Target, flavin reductase like domain-containing protein: MSALDVAHFKEVLGRYATGVVVVTAMTREGPAGFTCQTFGSLSLEPMLISFAAKTLSNSWPKIREVGVVGVNVLRDDQEALARIFATSGVDKFENVAWTPGANGAPILAGALATLEGRVEVVATYGDHDVVVVAVDEARTSSGEPLVYYRGGFNVLA

Starting minibinder: QINYDSNIQDAKIILLLLQAAERASSKSDKKKKGKKSSKVDSSFFSEWSFFYDDDDGDEDATAAELLQIAVDLLQSLLRRLRRAAQ

All structures and binding effects here are computed predictions, not measurements.

Step 1 mutates the binder with F50P+F51V+L66V, and this variant is predicted to bind less strongly than the starting sequence. In the binder's loop, Phe50 packs against target Ala86 and Tyr148, and Phe51 against target Lys10 and Leu13. Pro50 holds no lasting contact, Val51 makes only a backbone hydrogen bond to target Gln37, and Val66 in helix 2 loses a marginal contact. The binder shifts, and the lost aromatic packing may be part of the cost.

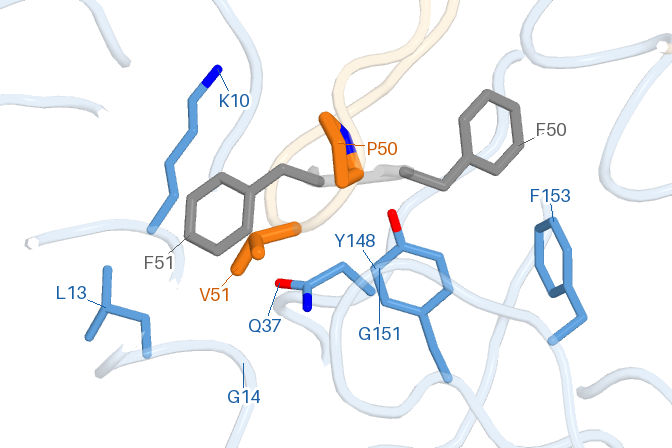
F51V and F50P near target Lys10, Leu13 and Tyr148, with old side chains gray, new ones orange and target residues blue. Dashes in these pictures mark polar contacts in a single prediction; some don't hold up in repeat predictions, and the text doesn't count them.

In step 2, the predicted affinity conferred by F50G+F51L+D56N trails that of the parent sequence, the best design so far. Gly50 and Leu51 only graze the target, and Asn56, being neutral, gives up the loop's salt bridge to target Lys92. The binder moves, and either the missing packing or the missing charge could be responsible.

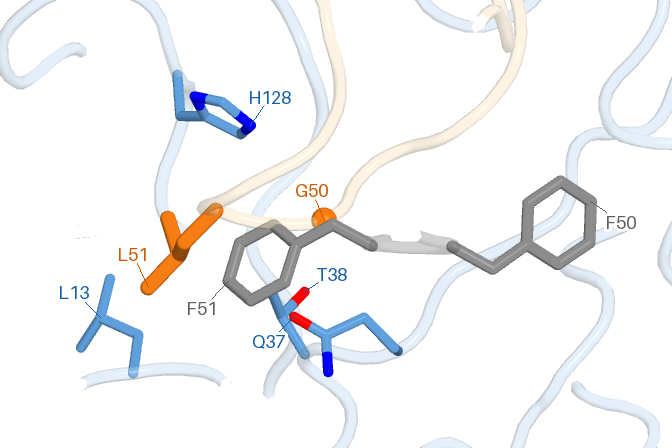
F51L and F50G near target Leu13, Gln37 and His128, with the old binder overlaid on the new pose.

Step 3 is D53Y. Next to the parent sequence, this variant is expected to bind about equally well, so it is not kept. Binder Asp53 rests on target Ala53 and Lys54 and hydrogen-bonds to the latter's backbone, whereas Tyr53 merely brushes target Thr35 and Cys36. A new hydrogen bond from binder Ser76 to target Glu79 may compensate.

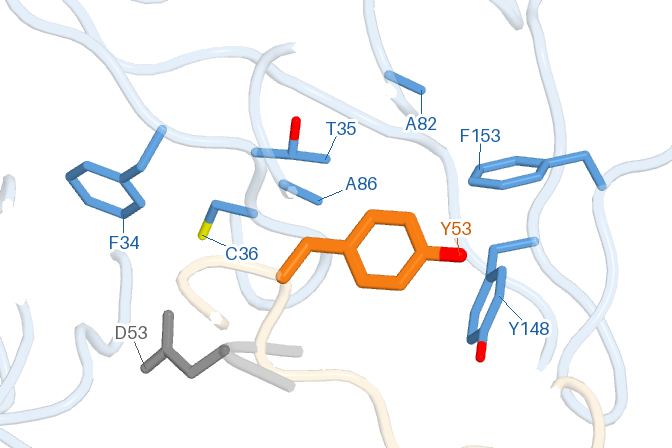
D53Y near target Phe34, Thr35 and Cys36.

Step 4 assesses L16T; the predicted verdict is beneficial. In helix 1, Leu16 lies against target Val90 and Glu94. Thr16 instead packs against target Ile84 and hydrogen-bonds to Asn95, so its methyl and hydroxyl groups seem to suit this partly polar spot. The binder resettles, its Tyr4 and Ser6 gaining hydrogen bonds to target Gln78 and Asp77. The L16T variant becomes the parent sequence.

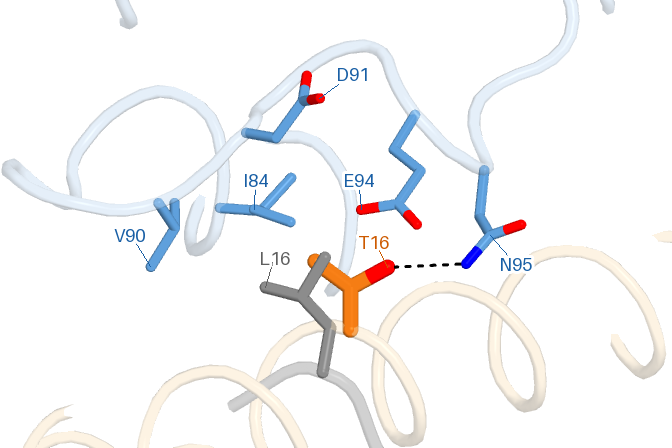
L16T among target Ile84, Val90, Glu94 and Asn95.

The Q1N+F50L+D58Q variant of step 5 is modelled to bind about as strongly as the parent sequence. Binder position 1 stays free of the target. Phe50 has no stable partner in the current pose, while Leu50 reaches target Leu13 and Gln37, and binder position 58 trades target Ser57 for Leu56. The added contacts bring no evident benefit, and the mutations are dropped.

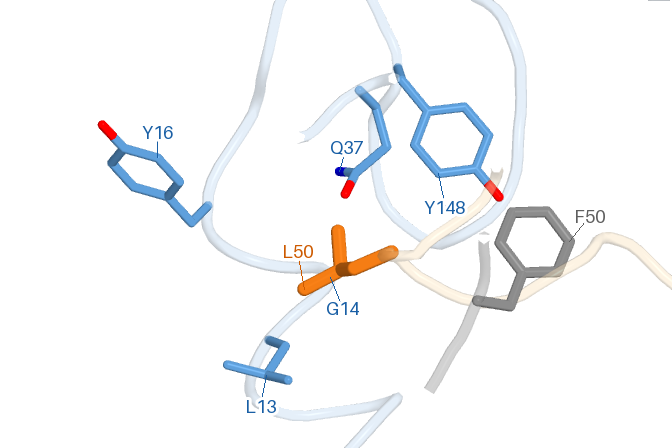
F50L near target Leu13 and Gln37, with the old binder overlaid on the new pose.

In step 6, the computed affinity conferred by Q9I+S49W+D60T falls far below that of the parent sequence. Gln9 in helix 1 hydrogen-bonds to the backbone of target Asn95 and Ala97, which an isoleucine side chain cannot do. In the loop, Trp49 gains target Lys10, but Thr60 loses the contact with target Gly89. The binder shifts, breaking the backbone bond between its Ala61 and target Ser88. The lost hydrogen bonds are a plausible cause.

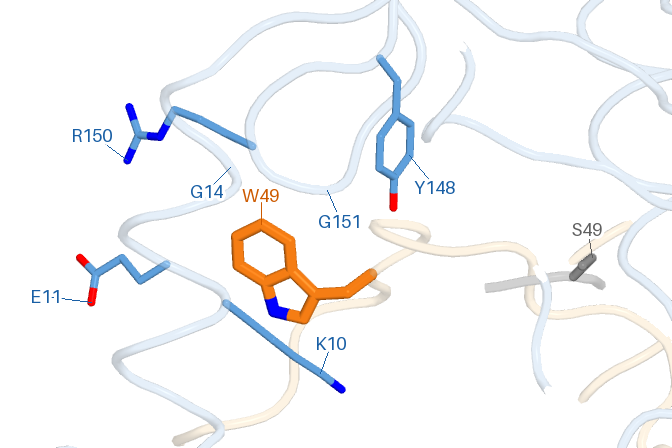
S49W near target Lys10, with the old binder overlaid on the new pose.

Step 7 is D55L+A61N+I69Q. Next to the parent sequence, this variant is predicted to bind far worse. Leu55 finds target Ala86, but Asn61 lacks the backbone bond to target Ser88, and Gln69 in helix 2 hardly meets target Arg83, against which Ile69 packs. The pose changes too, so the blame cannot be placed on one mutation.

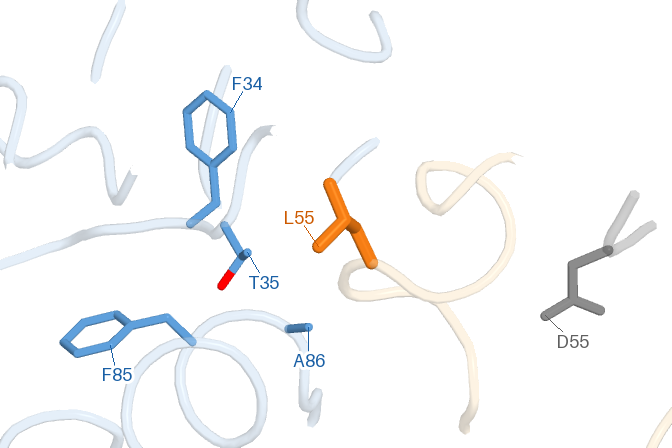
D55L near target Phe34 and Ala86, with the old binder overlaid on the new pose.

Step 8 assesses D10N+S42A+D53S; the computed verdict is inconsequential. Asn10 in helix 1 keeps the contact with target Ala80 and adds a hydrogen bond to the backbone of target Asp77. In the loop, position 42 stays unengaged and position 53 marginal. Binder Asp55 gains a salt bridge to target Lys92 while binder Tyr4 loses its bond to target Gln78, changes that may cancel. The parent sequence stands.

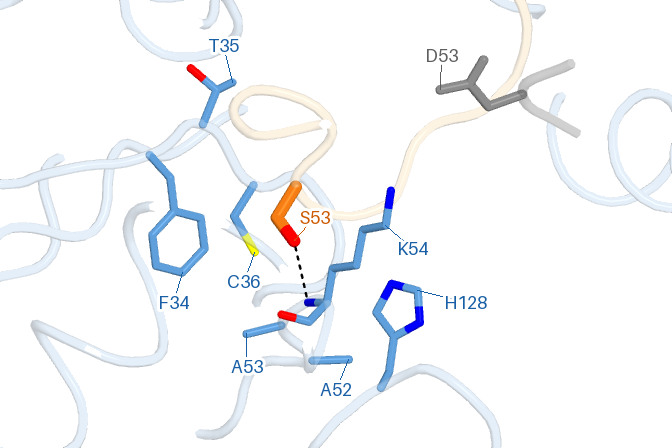
D53S near target Thr35, Cys36, Lys54 and His128, with the old binder overlaid on the new pose.

The R80W variant of step 9 is expected to bind less strongly than the parent sequence. Arg80 in helix 2 only skims target Asp77, and Trp80 only skims target Asp76, so the direct contacts explain little. A positive charge may suit this acidic edge better than a bulky ring. Binder Tyr4 also loses its hold on target Gln78, Ala109 and Gly110.

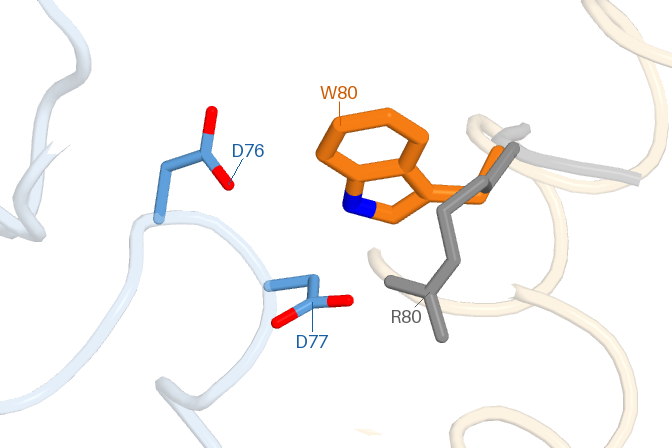
R80W beside target Asp76 and Asp77.

In step 10, the modelled affinity conferred by T16A+I69Y+D72S trails that of the parent sequence by a wide margin. Ala16 has no hydroxyl for target Asn95 and scarcely reaches Ile84. Tyr69 still leans on target Arg83, but Ser72 loses the salt bridge that Asp72 makes with it. Removing polar anchors from both helices at once may explain the drop.

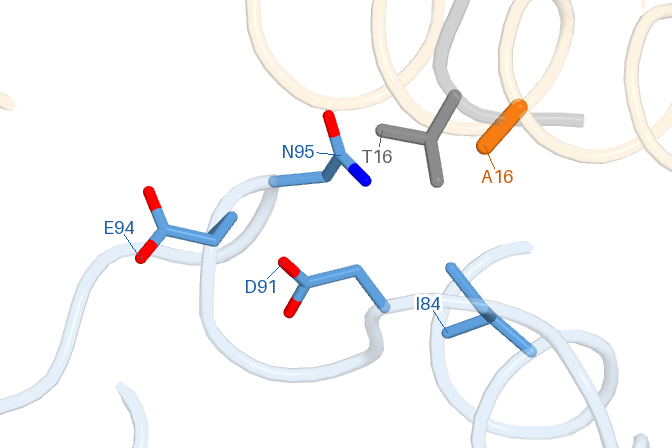
T16A near target Ile84 and Asn95.

Step 11 is I13H. Compared with the parent sequence, this variant is expected to bind much worse. Ile13 in helix 1 sits in a hydrophobic patch formed by target Ala80, Leu81, Ile84 and Val96. His13 no longer reaches target Val96, and nearby binder Gln9 loses its hydrogen bonds to the target backbone. A flat, polar ring apparently fits poorly where a branched aliphatic chain fits well.

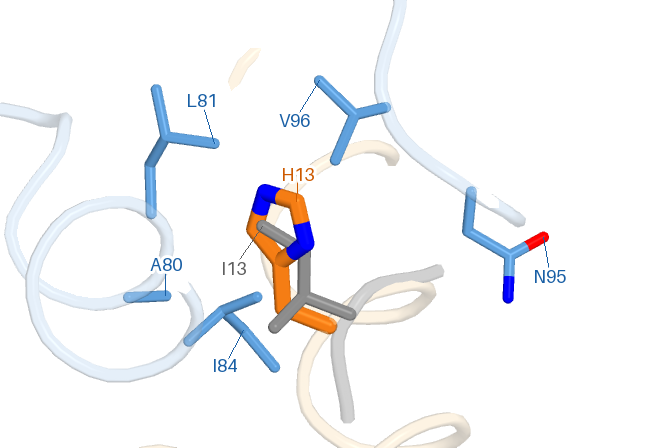
I13H among target Ala80, Leu81, Ile84 and Val96.

Step 12 assesses D41S; the predicted effect is inconsequential. Neither aspartate nor serine at this loop position engages the target steadily, and the parent sequence is retained.

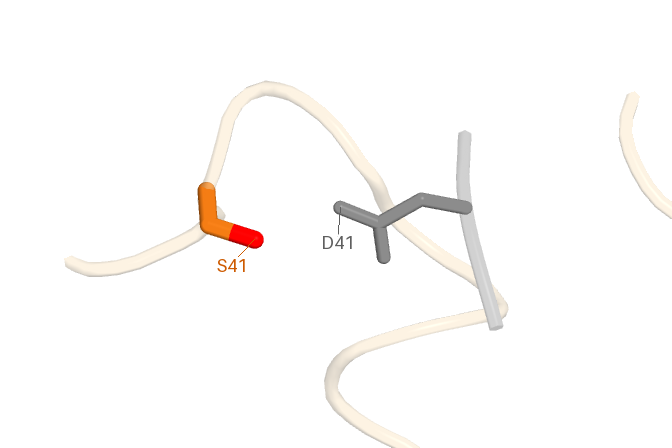
D41S, with the old binder overlaid on the new pose and no target residue close enough to draw.

The D41S+F50G+D53L variant of step 13 is predicted to bind more strongly than the parent sequence. Whereas Asp53 only grazes the target, Leu53 packs against target Thr35, Gln37, Tyr148 and Phe153, and its backbone hydrogen-bonds to Gln37. Gly50 replaces an idle phenylalanine and touches little, but its flexibility may help the loop settle, as binder Phe51 now meets target Lys10, Leu13 and Gln37. Ser41 remains unengaged and is neutral alone, so the gain likely comes from D53L, F50G or both. All three mutations enter the parent sequence.

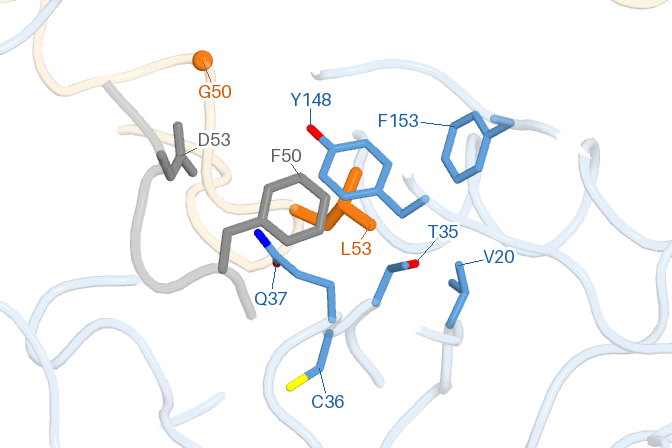
D53L and F50G near target Thr35, Gln37, Tyr148 and Phe153, with the old binder overlaid on the new pose.

In step 14, the predicted affinity conferred by S37K+D54S+G57A is below that of the new parent sequence. Binder positions 37 and 57 make little or no contact either way. Ser54 keeps Asp54's contacts with target Phe34 and Thr35, but loses target Ala53 and the hydrogen bond to His128. Binder Phe51 and Leu53 also lose backbone bonds, suggesting that the aspartate helps hold this stretch in place.

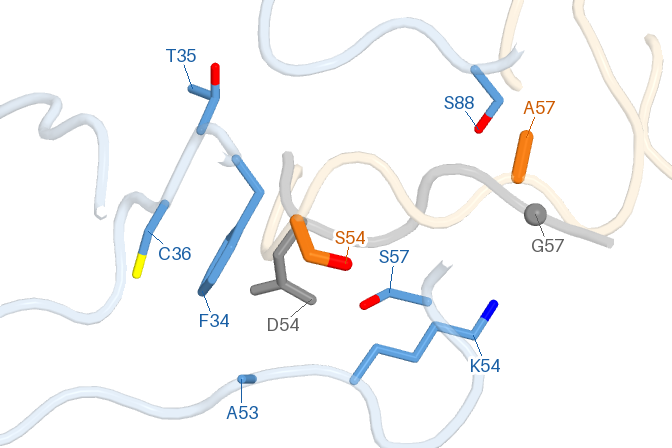
D54S and G57A near target Phe34, Thr35, Ala53 and Ser88.

Step 15 is D60E. Next to the parent sequence, this variant is modelled to bind about equally well and is not kept. Both acidic side chains rest against target Gly89, so the extra length seems to add nothing to the loop's grip.

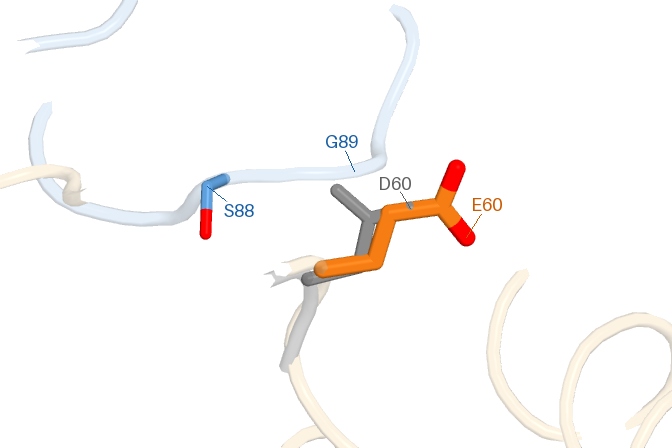
D60E beside target Ser88 and Gly89.

Step 16 assesses D10E+E59K+A61L; the predicted verdict is detrimental. Glu10 still meets target Ala80, and binder position 59 stays peripheral despite its reversed charge. Leu61 packs against target Thr87 in place of Ala61's backbone bond to target Ser88, while binder Thr16, Asp56 and Asp60 lose packing. The larger side chain may displace the loop, though its effect is not isolated.

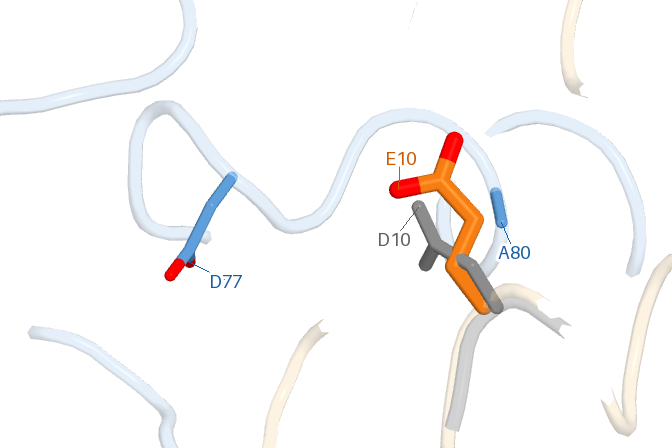
D10E near target Asp77 and Ala80.

The best design carries L16T+D41S+F50G+D53L and is predicted to bind far better than the start, with a confidently modelled interface: QINYDSNIQDAKIILTLLQAAERASSKSDKKKKGKKSSKVSSSFFSEWSGFYLDDDGDEDATAAELLQIAVDLLQSLLRRLRRAAQ

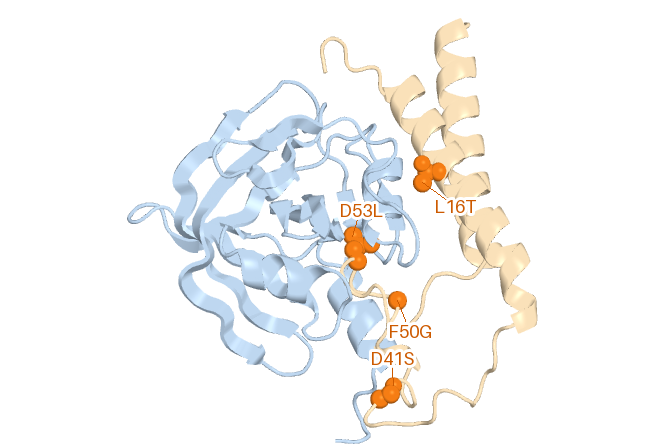
The whole final complex, with the target pale blue, the binder pale orange and side chains that differ from the start as orange spheres.

The predictions favor a binder that uses both helices and the loop between them. Helix 1 wants aliphatic Ile13 on the target's hydrophobic patch, flanked by Gln9 and Thr16 as hydrogen-bonding partners for the region around target Asn95. Helix 2 meets target Arg83 with nonpolar Ile69 and acidic Asp72. In the loop, the favored arrangement places aromatic Phe51 on target Lys10 and Leu13, aliphatic Leu53 on target Tyr148 and Phe153, Asp54 at target His128, and small Ala61 against the backbone of target Ser88. The support for these loop and helix 2 choices comes mainly from combined mutations.

The binder tolerates serine at position 41 and glutamate at 60. The predictions argue against histidine at 13, tryptophan at 80, and combinations that sacrifice the hydrogen bonds of binder positions 9, 16, 54 or 61, even when they add packing elsewhere.